# Reading the interface of a minibinder for a Bradyrhizobium protein

The target is a DUF3072 domain-containing protein from Bradyrhizobium.

Target sequence: MQVQGRYDAKAFLTEQMTRAQGLRLKRLSEEAYQPAQYARDLSSSEAARRIQVLEAEIELADSF

Starting minibinder: SPFSEAEIQRILSEFEAALAAKLRITLRKLLAEKKSKEEIRAVVEEDIEEAHAKVEKRYAGNPSLPEIMRRFRAWSDRALEEIMKVLDAIFQ

Modelled complex:
Amino acid sequence: MQVQGRYDAKAFLTEQMTRAQGLRLKRLSEEAYQPAQYARDLSSSEAARRIQVLEAEIELADSF
Amino acid sequence: SPFSEAEIQRILSEFEAALAAKLRITLRKLLAEKKSKEEIRAVVEEDIEEAHAKVEKRYAGNPSLPEIMRRFRAWSDRALEEIMKVLDAIFQ
Repeated sequence: MQVQGRYDAKAFLTEQMTRAQGLRLKRLSEEAYQPAQYARDLSSSEAARRIQVLEAEIELADSF
Repeated sequence: SPFSEAEIQRILSEFEAALAAKLRITLRKLLAEKKSKEEIRAVVEEDIEEAHAKVEKRYAGNPSLPEIMRRFRAWSDRALEEIMKVLDAIFQ
């Protein structure tokens, strides 16, 4: 039952967002006027997801 | 040659999504800039007119254009109405 700490290796591998992701997310959040989408404590996977959503919205708005 | 109904629906879905995205960003921007309800309405109407003009230009000469425009105007009229309800609530 000590295996619980080793399966926390997945939590260990769930990295915080990178500096590059943070810069990109901050810029995109400002461009879309959704500043609340930026936070410092996001996982890398959540930051990637928000970046993808913001990029899609901005691209749709510019697609005319 | 005229578009099928399926093609008309796809065209409208694409323009509606694009205009909705543009209007959401416009609305957030103007609220953050503390613009008045009337200033926001004016810019939203400009965005809608620009979108109408782009559809008219894109499909100029196509026999389906009148029906596409009729449906797109109906949609954008509803979108403007919904935006104004939200603004009325914010500015009360």

The structures and binding effects here are a prediction model's presumably reasonable guesses, and none has been measured.

## The binder's first helix and the target's loop

What does K29I, late in the binder's first helix, do to the starting design?

Prediction: The mutant scores below the starting design, which remains the baseline. Lys29 rests against the target's Tyr33, whereas Ile29 finds no lasting partner and the binder docks differently. Lysine's long, flexible chain can lie along an aromatic ring, and the shorter, branched isoleucine may lack that reach.

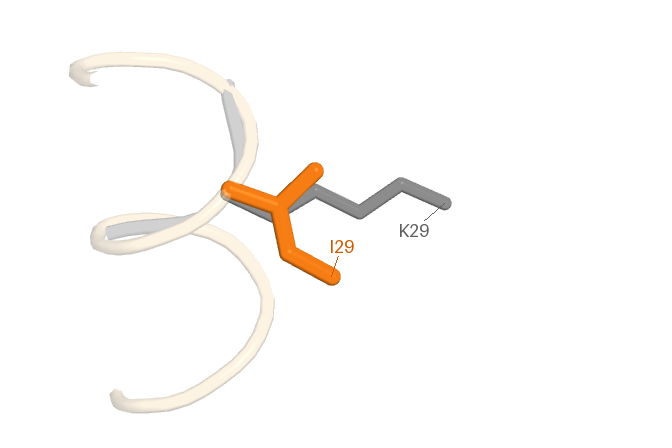
K29I, with the old binder overlaid on the new pose, the old side chain gray and the new one orange; target residues, blue in these close-ups, are too distant to appear. Here and below, any dashes link polar atoms that lie close in one sampled model; a bond that most other predictions lack is treated as absent in the text.

What about R28K, one position earlier?

Prediction: Predicted binding is much weaker. The binder's Arg28 hydrogen-bonds to the backbone of the target's Ala32, leans on Tyr33 and Gln34, and forms a salt bridge with Glu57. With lysine, the model cannot place the binder reliably. Positive charge alone seems insufficient: arginine's broad, flat guanidinium group can serve several partners at once.

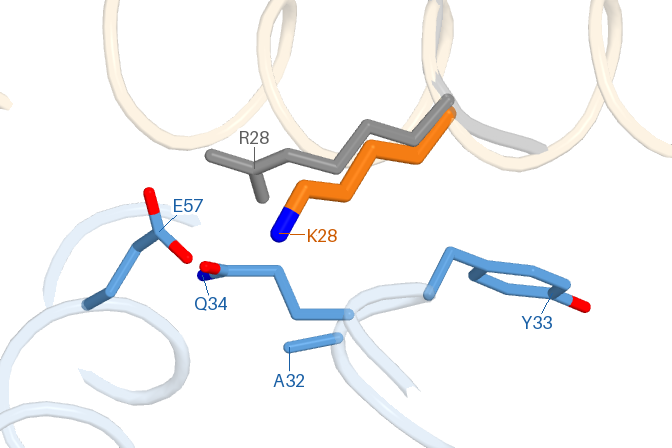
R28K, superimposed on the baseline pose, with the target's Ala32, Tyr33, Gln34 and Glu57.

## Around the target's last residue

How does the binder fare with E49R, A51M and K57A together in its second helix?

Prediction: This mutant is a far poorer predicted binder. Of the three original residues, only Ala51 consistently meets the target, at its final residue, Phe64. The mutant has no dependable docking arrangement. Methionine might fit awkwardly beside the ring, or the charge changes might disturb the binder's helix, but their effects cannot be separated.

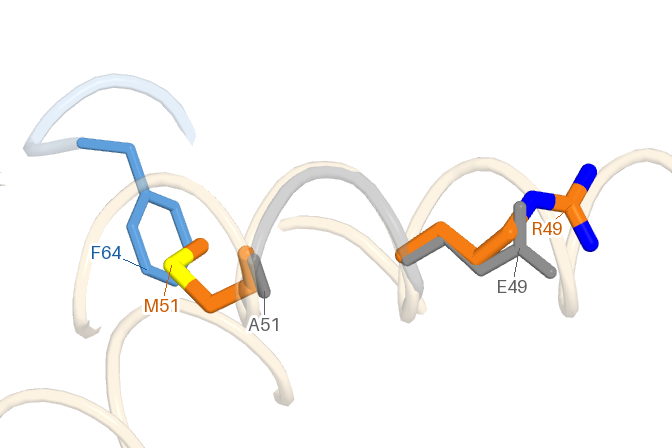
A51M and E49R, superimposed on the baseline pose, with the target's Phe64.

What happens with A18P, in the middle of the first helix?

Prediction: It scores far below the baseline. The binder's Ala18 lies against the target's Phe64, and with proline the binding geometry becomes uncertain. Proline lacks the backbone NH that a helix uses for hydrogen bonding, so it probably distorts this stretch as well as changing the surface offered to the ring.

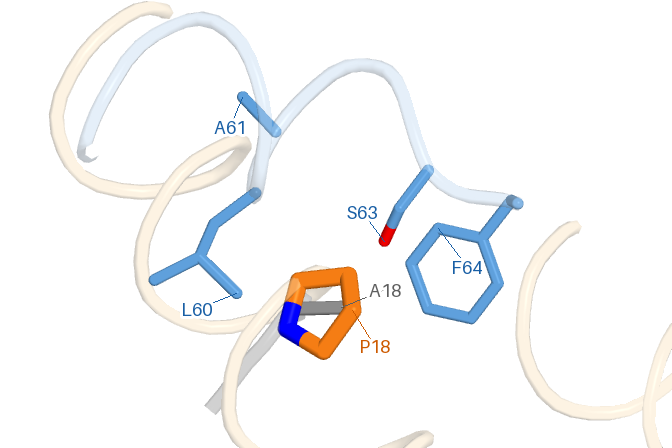
A18P, superimposed on the baseline pose, with the target's Leu60, Ala61, Ser63 and Phe64.

## Facing the loop, and along the binder's surface

How does an aromatic side chain do at binder position 28, with R28Y?

Prediction: Predicted binding is weaker. Arginine's links to the target's Ala32, Tyr33, Gln34 and Glu57 give way to a complex the model is unsure of. Tyrosine is flat and can donate a hydrogen bond, but has no positive charge for Glu57. Taken with the lysine mutant, this suggests the site favors arginine's combination of shape and charge.

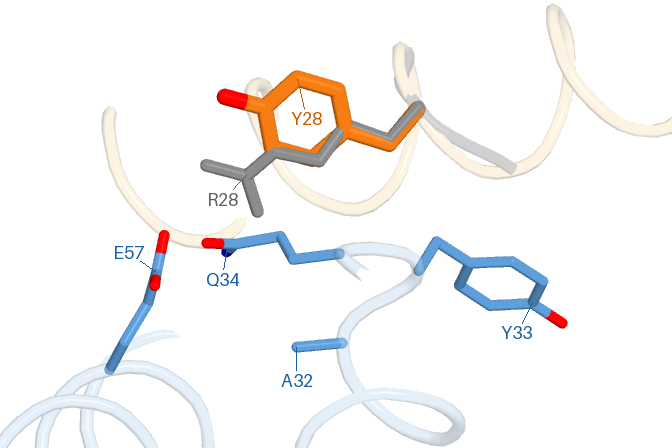
R28Y, with the target's Ala32, Tyr33, Gln34 and Glu57.

What is the effect of A6E, near the binder's N-terminus?

Prediction: The mutant is a better predicted binder, and A6E joins the baseline. Neither alanine nor glutamate here keeps any contact with the target, so the interface offers no explanation. A negative charge often stabilizes the start of a helix, which could help indirectly.

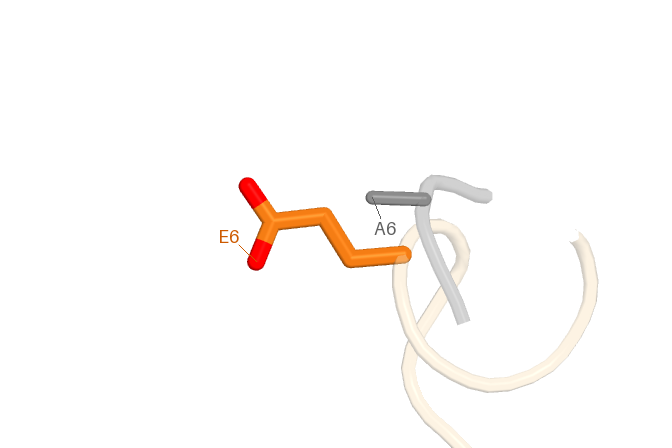
A6E, with no target residue near enough to be shown.

## The binder residues surrounding the target's Phe64

What comes of combining A18S in the first helix with A51Y and E56R in the second?

Prediction: The combination scores well below the new baseline. The binder's Ala18 and Ala51 both touch the target's Phe64, while Glu56 has no regular contact. After the substitutions, no docking mode is convincing. Two neighbors of the ring gain hydroxyl groups at once, though this mutant alone cannot show which change matters.

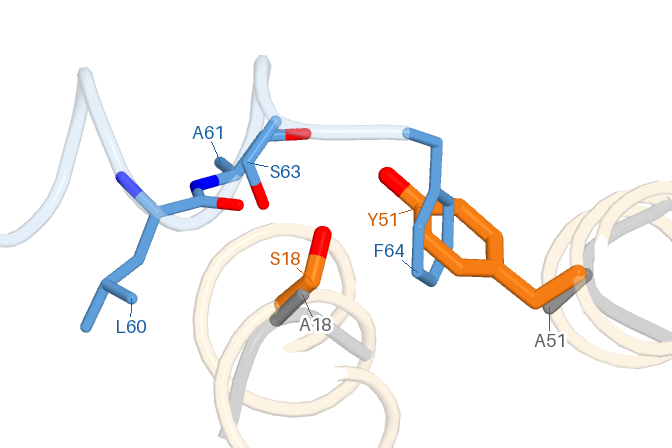
A18S and A51Y, superimposed on the baseline pose, with the target's Leu60, Ala61, Ser63 and Phe64.

And A18S by itself?

Prediction: Predicted binding is much weaker. The binder shifts to another pose, where Ser18 has no stable contact in place of alanine's with the target's Phe64. A hydroxyl is probably costly to bury against a hydrophobic ring, and serine also favors helices less than alanine does. This substitution could be enough to explain the preceding result.

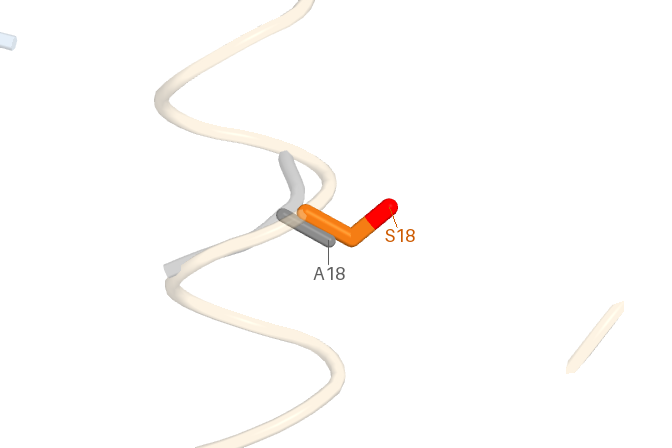
A18S, with the old binder overlaid on the new pose and no target residue near enough to be shown.

What about K35R and S36T in a binder loop, together with A51F?

Prediction: The mutant scores about level with the baseline and is not carried forward. The loop positions stay clear of the target before and after. Phe51 meets the target's Phe64 as alanine does, but the binder's Leu19 loses its contact with that ring. One contact may simply be traded for another. Position 51 can evidently hold a large residue, so bulk alone is a poor explanation for the mutants containing methionine or tyrosine there.

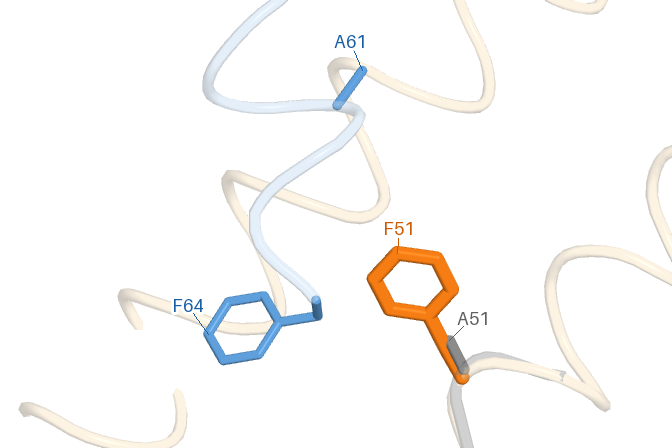
A51F, with the target's Ala61 and Phe64.

How do L19F and A21Q in the first helix fare alongside R58I in the second?

Prediction: This is a better predicted binder, and all three substitutions enter the baseline. Phe19 takes over leucine's contact with the target's Phe64, plausibly gaining from ring-to-ring packing. Gln21 lies against the target's Glu57, Leu60 and Ala61, just as alanine does. Arg58 only grazes the target's Ser63 and Phe64, and Ile58 makes no persistent contact.

There are losses too: the binder's Arg24 gives up its salt bridge to the target's Glu57, and the binder's Ile25 no longer sits against the target's Glu57 and Ile58. The net gain cannot be assigned to any one substitution.

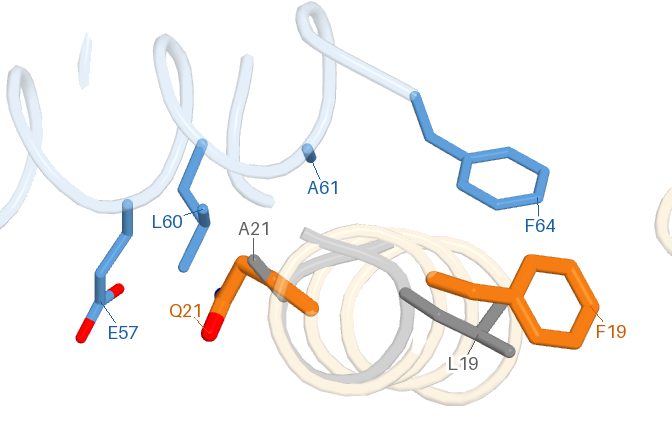
A21Q and L19F, with the target's Glu57, Leu60, Ala61 and Phe64.

What follows from A18L and F19L, plus F72L in the third helix?

Prediction: The mutant falls far below the baseline. The binder's Ala18 nestles against the target's Leu60 and Phe64, Phe19 also meets Phe64, and Phe72 stays off the interface. With three leucines, the model finds no trustworthy arrangement. Earlier baselines accommodate Leu19, so crowding at position 18 or altered packing within the binder at 72 are plausible causes, though neither is isolated.

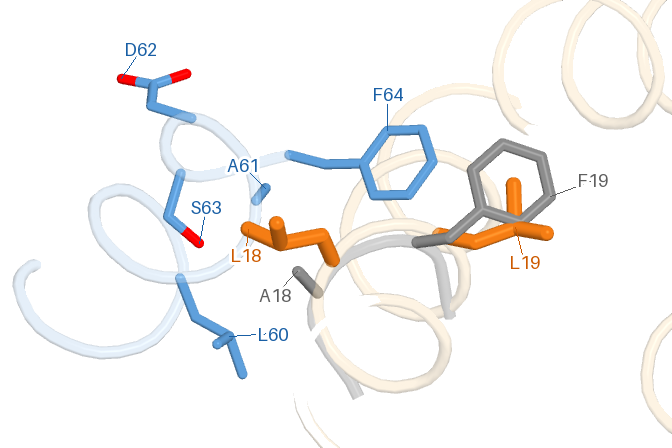
A18L and F19L, superimposed on the baseline pose, with the target's Leu60, Ala61, Asp62, Ser63 and Phe64.

What does K54L do in the second helix?

Prediction: It is a much poorer predicted binder. The binder's Lys54 both lies against the target's Phe64 and hydrogen-bonds to its backbone, while the leucine mutant's placement is unresolved. Leucine supplies hydrophobic surface but no side-chain hydrogen bond donor. Since Phe64 ends the modelled chain, lysine's charge may also complement the terminal carboxylate.

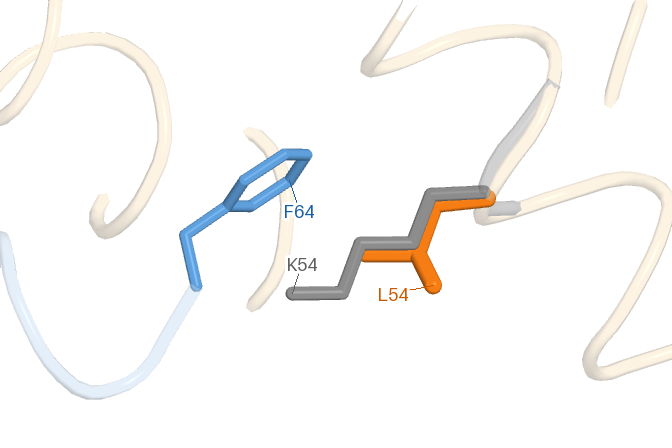
K54L, superimposed on the baseline pose, with the target's Phe64.

## Along the first helix's contact face

What happens when A17M, I25L and R28E are made together?

Prediction: Predicted binding weakens sharply. In this baseline, the binder's Ala17 just brushes the target's Leu60, and Ile25 lightly touches Glu31, Ala32, Tyr33 and Ala61. Arg28 still bonds to the backbone of the target's Ala32 and rests on Tyr33 and Gln34. The mutant cannot be positioned with any certainty. Glutamate cannot donate that hydrogen bond and brings negative charge near the target's Glu57, making R28E a likely but unproven culprit.

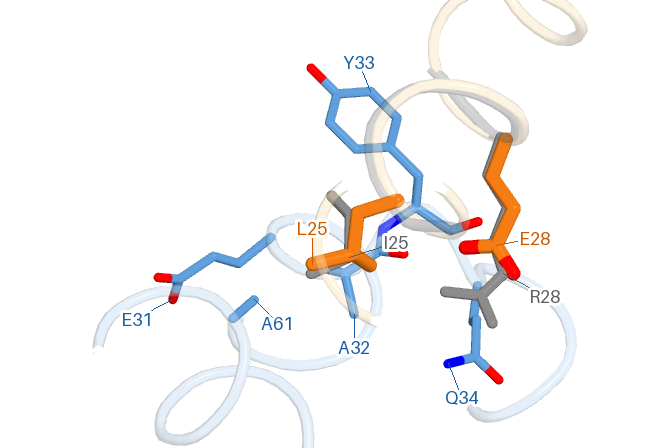
R28E and I25L, superimposed on the baseline pose, with the target's Glu31, Ala32, Tyr33, Gln34 and Ala61.

How does the charge reversal K22E turn out?

Prediction: The mutant scores far below the baseline. The binder's Lys22 lies across the target's Ala61, and with glutamate the model settles on no clear binding mode. The neighboring Asp62 and chain terminus make this part of the target negative, so repulsion is a reasonable inference, although lysine shows no salt bridge here.

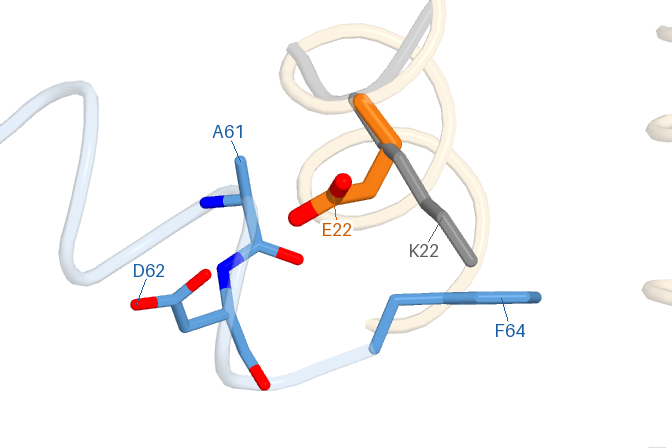
K22E, superimposed on the baseline pose, with the target's Ala61, Asp62 and Phe64.

What about shrinking binder residue 19 with F19A?

Prediction: The result is a far poorer predicted binder. Phe19 presses against the target's Phe64, whereas the alanine mutant yields only a doubtful complex. Both leucine and phenylalanine can reach the ring from here, and a methyl group probably leaves a gap in the hydrophobic pocket.

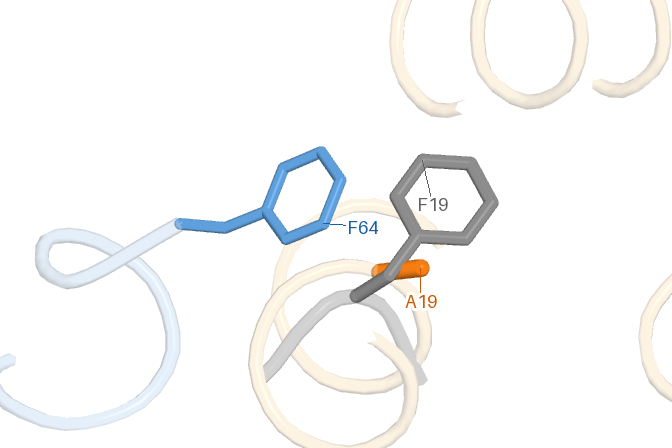
F19A, superimposed on the baseline pose, with the target's Phe64.

And shrinking binder residue 21 with Q21A?

Prediction: Predicted binding is stronger, and the substitution is kept. Ala21 retains glutamine's contacts with the target's Leu60 and Ala61 but not with Glu57. Meanwhile, the binder's Arg24 recovers its salt bridge to the target's Glu57, and Ile25 again meets the target's Glu57 and Ile58. The smaller side chain seems to let the helices sit more snugly. Because this undoes A21Q, the earlier gain presumably comes from L19F, R58I or both.

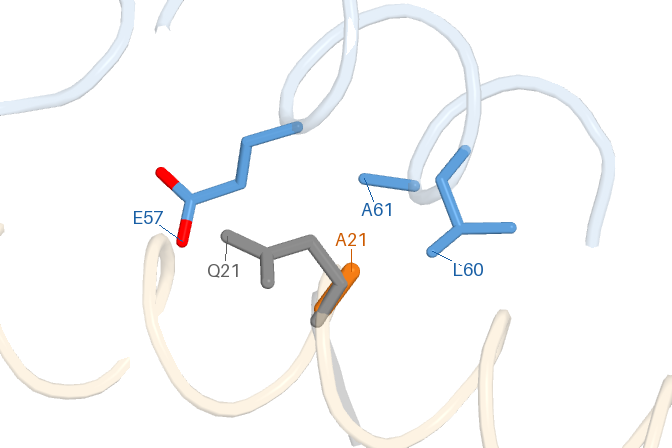
Q21A, with the target's Glu57, Leu60 and Ala61.

## What this target wants from a binder

The best design carries A6E, L19F and R58I. It is a far better predicted binder than the starting design, and its interface is modelled with confidence.

Final minibinder: SPFSEEEIQRILSEFEAAFAAKLRITLRKLLAEKKSKEEIRAVVEEDIEEAHAKVEKIYAGNPSLPEIMRRFRAWSDRALEEIMKVLDAIFQ

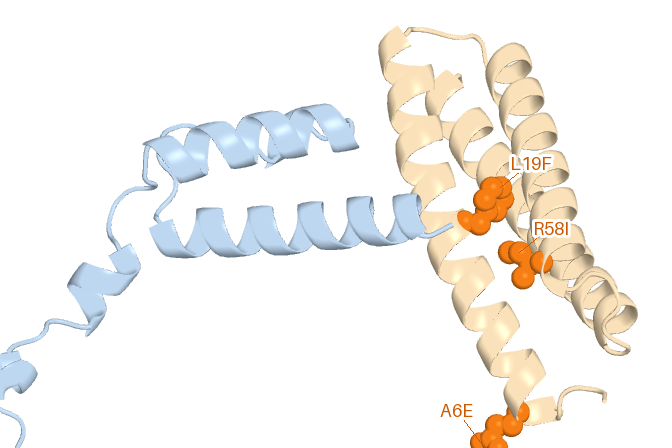
The final complex, with the target pale blue, the binder pale orange and the side chains that differ from the start as orange spheres.

The predictions favor a pocket around the target's Phe64, built from the binder's Phe15, Ala18, Phe19, Ala51 and Lys54. Position 18 does best with alanine, 19 with a large hydrophobic side chain, and 54 with a lysine that can both pack and hydrogen-bond. Position 51 also tolerates phenylalanine, without evident gain.

Along the target's last helix, they favor a small residue at binder position 21 and lysine at 22, with Arg24 pairing with the target's Glu57 and Ile25 covering its Ile58. At the target's loop, they favor the binder's Arg28, which ties that region to Glu57, and Lys29 beside the target's Tyr33.

The substitutions to avoid, by these predictions, are proline or serine at binder position 18, alanine at 19, glutamine at 21, glutamate at 22, lysine or tyrosine at 28, isoleucine at 29 and leucine at 54. The recurring preference is for close hydrophobic packing, bordered by long, positively charged side chains that suit the target's acidic end.